Substitutions in a minibinder against a Sphingomonadales transcriptional regulator

The target is a transcriptional regulator from Sphingomonadales, or possibly one domain of it: MFVNHSNRDKALSAWGADAPAWVLVLADACDRTNQRAVASQLDKSGGYVSRLINRSYAGSYPEAEQLVRATLTEEEVVCPLYGQMPLKTCIRNRRRTKSVNWLHAQFAGSCPTCPNNTDRPHEQED

The starting minibinder is: SRGWIRRIVASSIEEKEEFAEMLARKGVSREDMRSMVDFLLEDFPGEEDVERFAREFREIIRAQ

This is the structural model for those sequences.
Amino acid sequence: MFVNHSNRDKALSAWGADAPAWVLVLADACDRTNQRAVASQLDKSGGYVSRLINRSYAGSYPEAEQLVRATLTEEEVVCPLYGQMPLKTCIRNRRRTKSVNWLHAQFAGSCPTCPNNTDRPHEQED
Amino acid sequence: SRGWIRRIVASSIEEKEEFAEMLARKGVSREDMRSMVDFLLEDFPGEEDVERFAREFREIIRAQ
Repeated sequence: MFVNHSNRDKALSAWGADAPAWVLVLADACDRTNQRAVASQLDKSGGYVSRLINRSYAGSYPEAEQLVRATLTEEEVVCPLYGQMPLKTCIRNRRRTKSVNWLHAQFAGSCPTCPNNTDRPHEQED
Repeated sequence: SRGWIRRIVASSIEEKEEFAEMLARKGVSREDMRSMVDFLLEDFPGEEDVERFAREFREIIRAQ
């Protein structure tokens, strides 16, 4: 039985043999469900996933990599305050704009200068 | 030092009482402390140390 091109096939076609692991993770997740479901899981618009798979995204690929790894894998980091934690928890903590308790405030004081924080690679004199 | 929050989470009930007292001296409210527990449970589901911390720390907060 022959079927339509899988998302994995699309990624390999667009990215070639050097397709990054996170792209293949993304494509395989889409093949298990669909692109719309994965885009919703990433809290992104309908075209986001398609553009990443087809290597036609105009935005930040480093940011997309972080989001895919955090959302679609079980990857962990070592937090200076907490110790070992999921990457997604690290990203949530370092991006929180409003501290609602004392513990959130500790992360807000630590995360801006933390080696695990890759959110602003192109700037920051602060 | 690295991972001090995890050390508190895994600590004895006496050490958790001391932690609550320290937070209270810093002006951290019981509601704030309860929110901290909710945060840890949400972000570390299924971790026995975190679940035990939540049970014990909530009781410590309630007793204050």

Nothing here is measured in the laboratory; all structures and binding effects are computed predictions.

With the starting design as the reference, what happens when the binder's Phe39 goes to Lys and Phe44 to Trp? Phe39, in helix 3, lies against target Asn93, Leu103, His104 and Phe107, while Phe44, in the following loop, touches target Tyr82, Met85 and Pro86. The modelled interface deteriorates sharply, leaving no reliable placement. A charge among nonpolar groups or an oversized ring could be responsible. Both substitutions are dropped.

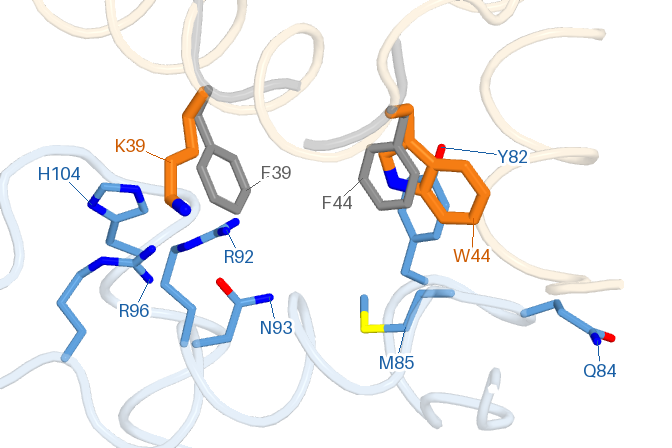
Phe39 to Lys and Phe44 to Trp, overlaid on the reference pose near target Tyr82, Met85, Asn93 and His104, with old side chains gray, new ones orange and target residues blue. Throughout, dashed lines are the polar contacts of just the one model drawn; a bond that most other predictions lack is treated as absent in the text.

How does the binder fare with Arg6 to Phe and Phe44 to Tyr? Arg6, in helix 1, rests on target Tyr82 and hydrogen-bonds to the Gln84 backbone, and Phe44 shares Tyr82. The variant ranks far lower and is discarded, its pose uncertain. Phenylalanine cannot make arginine's hydrogen bond, and tyrosine's hydroxyl may fit poorly.

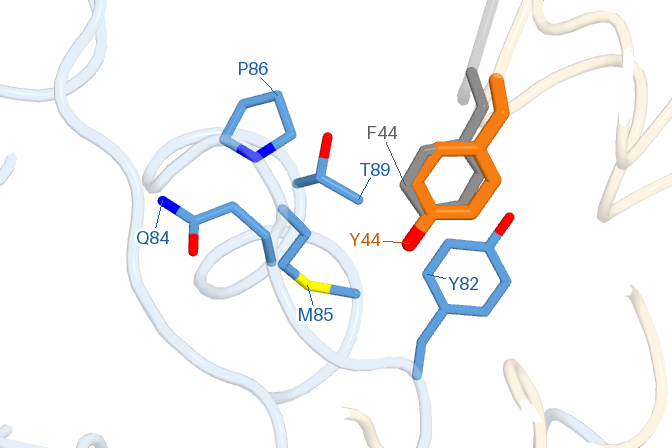
Phe44 to Tyr beside target Tyr82, Met85 and Pro86.

What about Trp4 to Asn with Leu23 to Ile? Trp4, in helix 1, touches target Leu81 and Trp102 and makes a backbone hydrogen bond with Leu81. Leu23, in helix 2, also meets Trp102. Predicted affinity is much lower, no dependable complex emerges, and the reference stands. Losing the large indole probably strips away nonpolar contact, though isoleucine's branching may also matter.

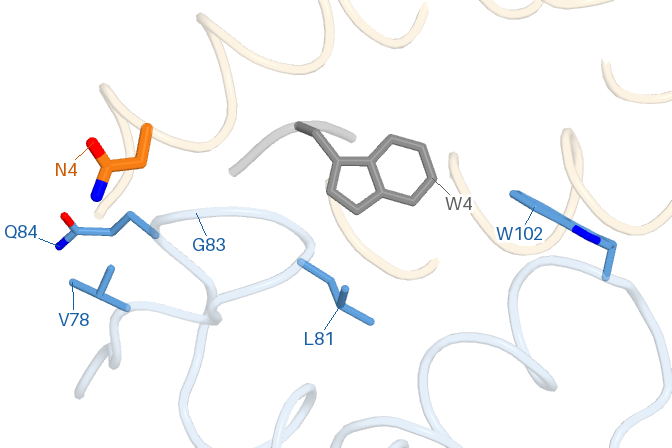
Trp4 to Asn, overlaid on the reference pose near target Leu81 and Trp102.

Does Asp32 to Glu make a difference? This helix 3 residue touches target Asn101 and Trp102 and hydrogen-bonds to the Trp102 backbone. The ranking is essentially unchanged, so the reference keeps Asp. Glu32 retains the hydrogen bond and the Asn101 contact, while packing against Trp102 passes to binder Lys26. A carboxylate of either length seems to serve.

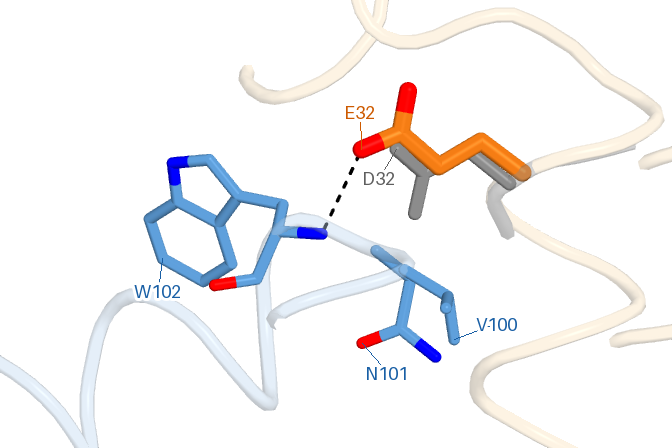
Asp32 to Glu beside target Asn101 and Trp102.

In the loop after helix 3, what follows from Phe44 to Arg and Glu47 to Asp? Phe44 covers target Tyr82, Met85 and Pro86, whereas Glu47 only grazes Tyr82. The modelled interaction gets weaker, and neither is kept. Arg44 gains a hydrogen bond to the target's Gln84 backbone but loses Met85, and Asp47 makes no lasting contact. Nonpolar coverage may be worth more here than the added bond.

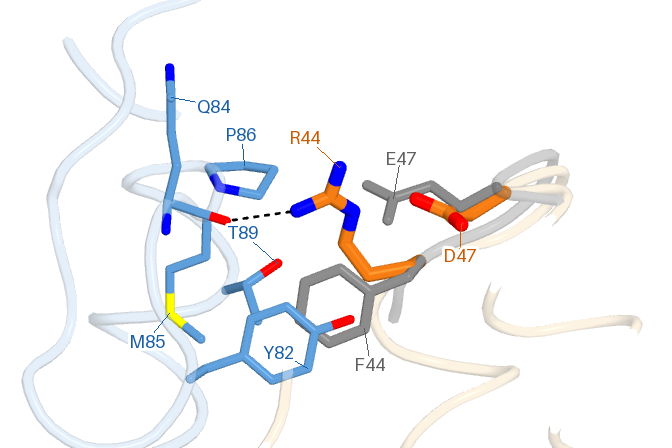
Phe44 to Arg and Glu47 to Asp near target Tyr82, Gln84, Met85 and Pro86.

What does Gly3 to Pro do? Gly3, just before helix 1, makes a backbone hydrogen bond with target Pro80. Predicted affinity stays about level, and glycine remains. Proline, which has no amide hydrogen, loses that bond but settles against target Tyr82 and Gly83, so the loss and gain may cancel.

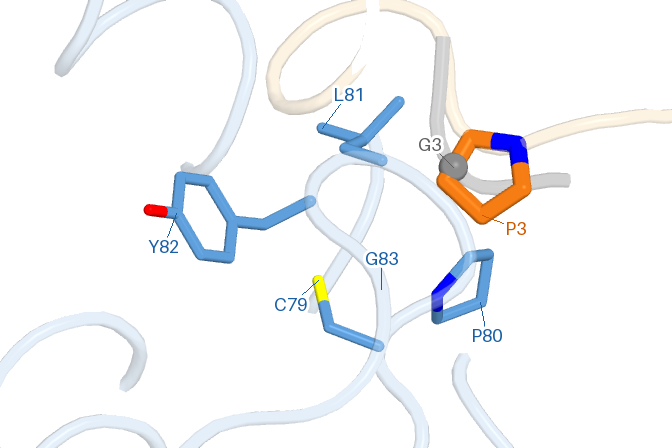
Gly3 to Pro beside target Pro80, Tyr82 and Gly83.

What is the effect of Phe44 to Met, replacing the ring that lies on target Tyr82, Met85 and Pro86? The modelled interface improves, and this variant becomes the reference. Met44 keeps the same partners, and neighboring Asp43 gains a hydrogen bond to target Asn93. A flexible nonpolar chain probably fits this patch more easily than a rigid ring.

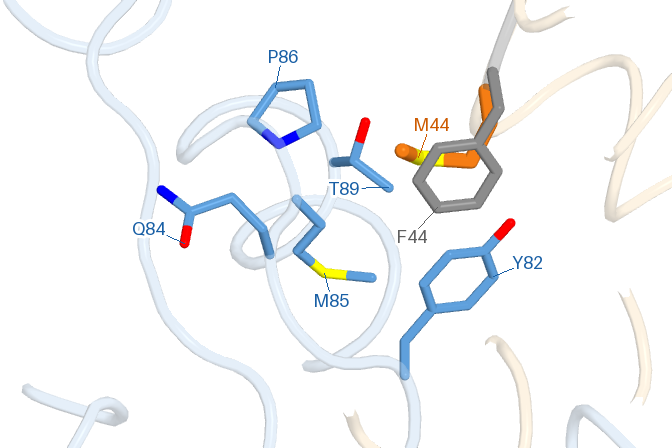
Phe44 to Met beside target Tyr82, Met85 and Pro86.

Where do Ile13 to Pro and Met44 to Phe lead? Ile13, in helix 2, has no regular target partner, while Met44 sits on target Tyr82, Met85 and Pro86. The pair is predicted to weaken binding and is set aside. Phe44 additionally reaches target Thr89, but binder Leu40 loses Tyr82 and Asp43 loses its bond to Asn93. This agrees with the previous step, although Pro13, still away from the target, may also disturb its helix.

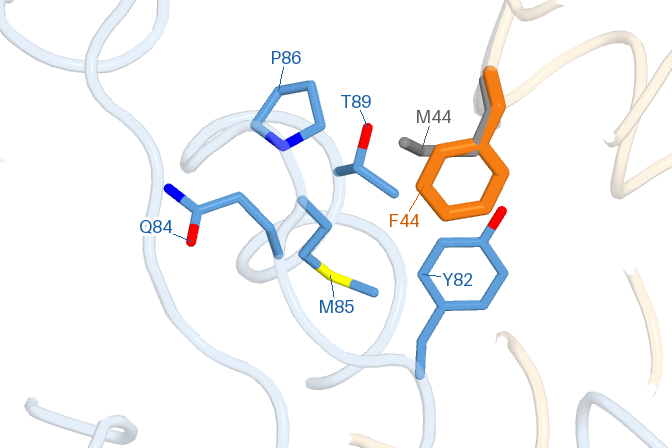
Met44 to Phe beside target Tyr82, Met85, Pro86 and Thr89.

How do Asp32 to Tyr and Asp43 to Gln affect the complex? Both sit in helix 3. Asp32 touches target Asn101 and bonds to the Trp102 backbone, while Asp43 forms a salt bridge with target Arg92 and hydrogen bonds with Thr89 and Asn93. The modelled interaction gets far weaker, with no trustworthy pose, and both aspartates stay. Glutamine cannot form the salt bridge and tyrosine is a bulky stand-in for a carboxylate, so either could be the cause.

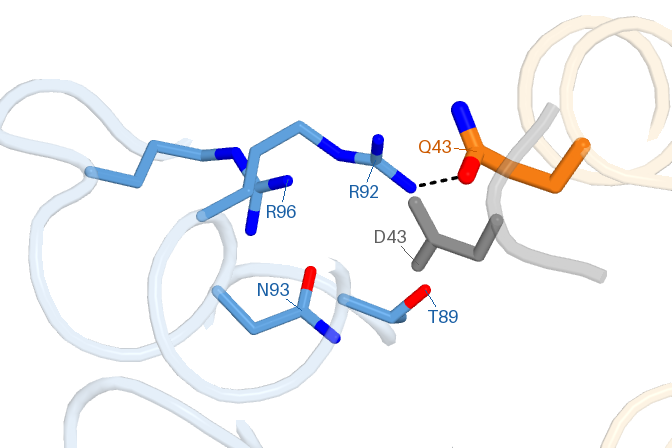
Asp43 to Gln near target Thr89, Arg92 and Asn93.

Suppose Phe19 goes to Ile, Phe39 to Trp and Leu40 to Tyr: what then? Phe19, in helix 2, meets target Trp102. In helix 3, Phe39 now touches target Val100 and His104, and Leu40 touches Tyr82 and Leu103. The design ranks much lower, cannot be placed with confidence and is dropped. Larger side chains at adjacent positions may crowd the interface, though the loss of the Phe19 ring could contribute.

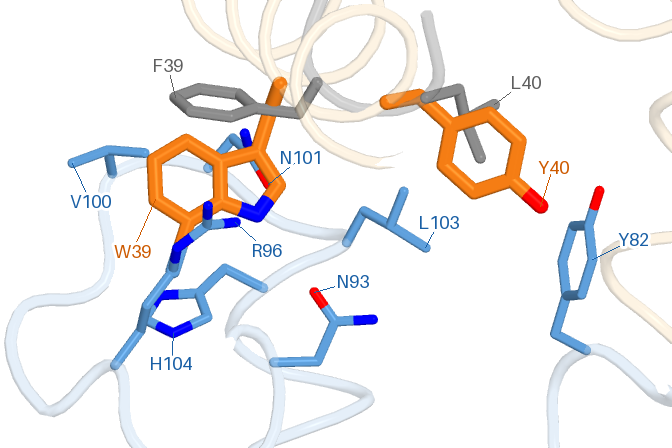
Phe39 to Trp and Leu40 to Tyr near target Tyr82, Val100, Leu103 and His104.

What comes of Arg2 to Pro and Arg34 to Tyr? Neither Arg2, in the opening loop, nor Arg34, in helix 3, holds a steady contact with the target. Predicted affinity is higher, and both enter the reference. Pro2 just brushes target Pro80 and Tyr34 has no regular partner, so the contacts do not explain the gain.

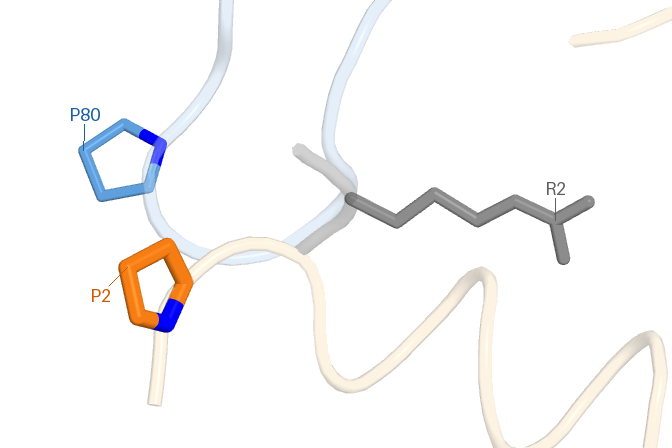
Arg2 to Pro near target Pro80, with the earlier binder overlaid on the new pose.

How does the design respond to Leu23 to Trp, Met36 to Glu and Phe39 to Ile? Leu23 touches target Trp102, and Met36, in helix 3, lies against Asn101, Trp102 and Leu103. Phe39 spans target Asn93, Arg96, Leu103, His104 and Phe107. The modelled interface deteriorates severely, with no credible pose, and the reference is retained. Burying a charge, crowding Trp102 and removing an aromatic ring are all plausible causes.

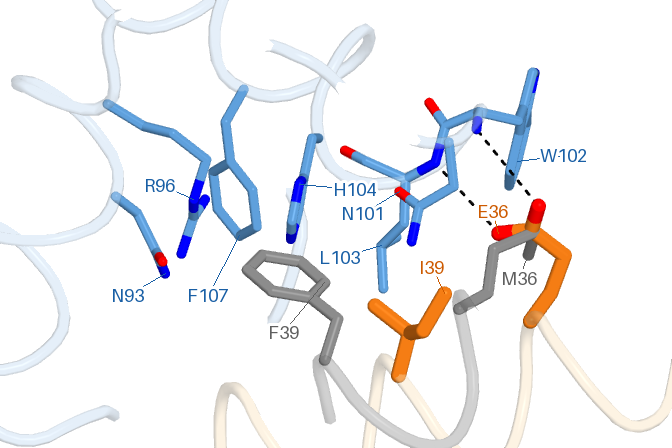
Phe39 to Ile and Met36 to Glu near target Trp102, Leu103, His104 and Phe107.

What results from Val9 to Leu, Phe19 to Trp and Asp32 to Glu? Val9, in helix 1, has no steady target contact, Phe19 rests on target Trp102, and Asp32 touches Asn101 and bonds to the Trp102 backbone. The combination is predicted to strengthen binding and becomes the reference. Leu9 reaches target Tyr82, Trp19 only skims Trp102, and Glu32 keeps aspartate's contacts, while binder Ser35 loses some of its hold on Asn101. Leucine's extra reach is a possible reason, but this step does not isolate it.

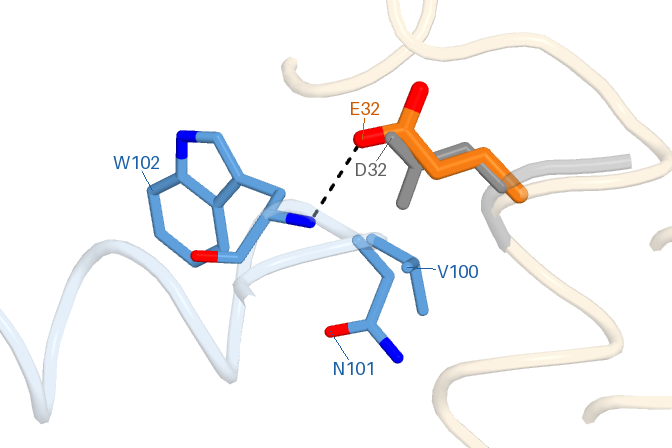
Asp32 to Glu beside target Asn101 and Trp102.

What of Leu9 to Ile, Val28 to Pro and Glu42 to Gln? Leu9 touches target Tyr82, Val28 meets Trp102 from the loop between helices 2 and 3, and Glu42, in helix 3, has a backbone-mediated hydrogen bond with target Arg92. The variant ranks far lower, lacks a convincing pose and is discarded. Proline may distort the loop, isoleucine may miss Tyr82, or the lost charge may matter.

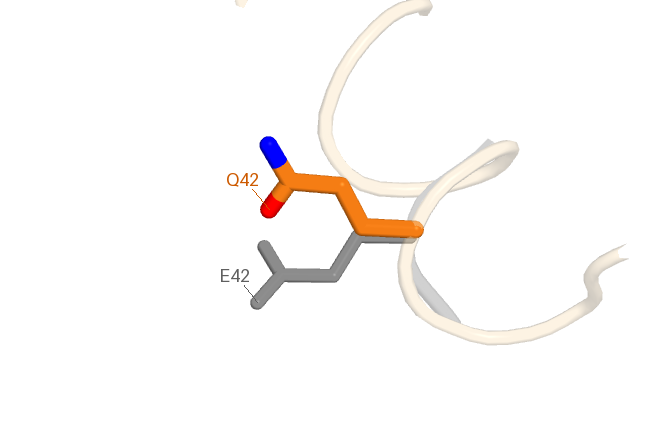
Glu42 to Gln, with no target residue close enough to be drawn.

What does Phe39 to Ala do on its own? The ring contacts target Asn93, Arg96, Leu103, His104 and Phe107. Predicted affinity is far lower, so Phe39 stays. Ala39 touches only target Asn101, and the interface rearranges: binder Leu23 and Val28 leave Trp102, Ile5 leaves Phe107, and Leu40 and Asp43 find new partners. The ring appears to hold the whole binder in register.

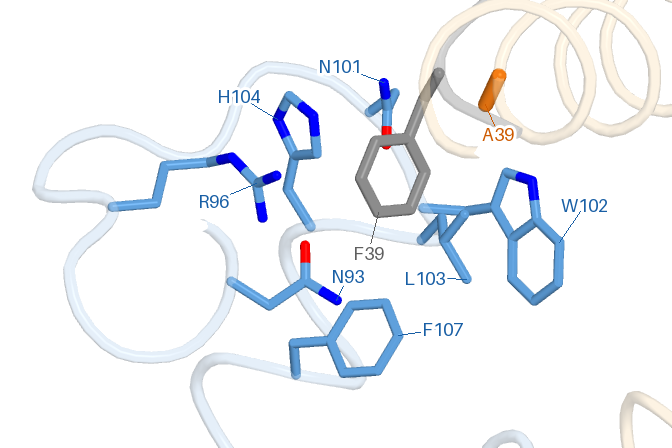
Phe39 to Ala near target Asn93, Asn101, Leu103, His104 and Phe107.

And what happens with Glu32 to Thr, at the residue that touches target Asn101 and bonds to the Trp102 backbone? The modelled interaction gets much weaker, no reliable placement remains, and Glu32 stays. Since aspartate and glutamate both serve here, threonine probably lacks the reach or charge for that bond, and its branching is less suited to a helix.

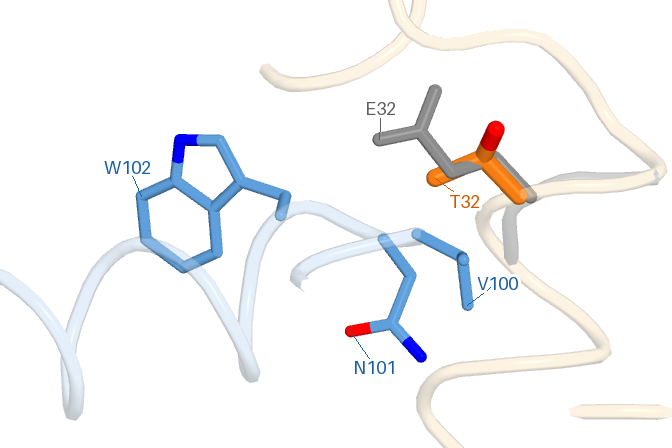
Glu32 to Thr, overlaid on the reference pose near target Asn101 and Trp102.

The best design carries Arg2 to Pro, Val9 to Leu, Phe19 to Trp, Asp32 to Glu, Arg34 to Tyr and Phe44 to Met. It ranks far higher than the start and has a confidently modelled interface: SPGWIRRILASSIEEKEEWAEMLARKGVSREEMYSMVDFLLEDMPGEEDVERFAREFREIIRAQ

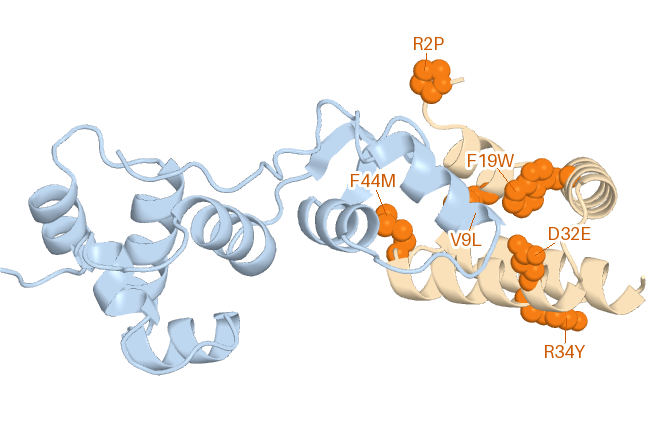
The final complex, with the target pale blue, the binder pale orange and the side chains that differ from the start as orange spheres.

The predictions favor nonpolar coverage of target Leu81, Tyr82, Trp102 and Leu103, bordered by polar contacts. The clearest evidence, from single substitutions, supports phenylalanine at binder position 39, aspartate or glutamate at 32 to meet the Trp102 backbone, and flexible methionine at 44 against target Tyr82, Met85 and Pro86. Alanine at 39 and threonine at 32 are to be avoided.

The rest is inferred from contacts and combined substitutions. The models favor keeping the backbone bonds from binder residues 3 to 5 to target Pro80 and Leu81, though the one at 3 can be traded for packing. Trp4, Ile5, Leu9, Leu23, Val28, Met36 and Leu40 supply the nonpolar surface, Arg6 bonds to the target's Gln84 backbone, and Asp43 pairs with target Arg92. Designs that put charges at 36, 39 or 44, enlarge the rings at 39 or 44, or remove the acid at 43 all rank lower, although each of those changes comes with others.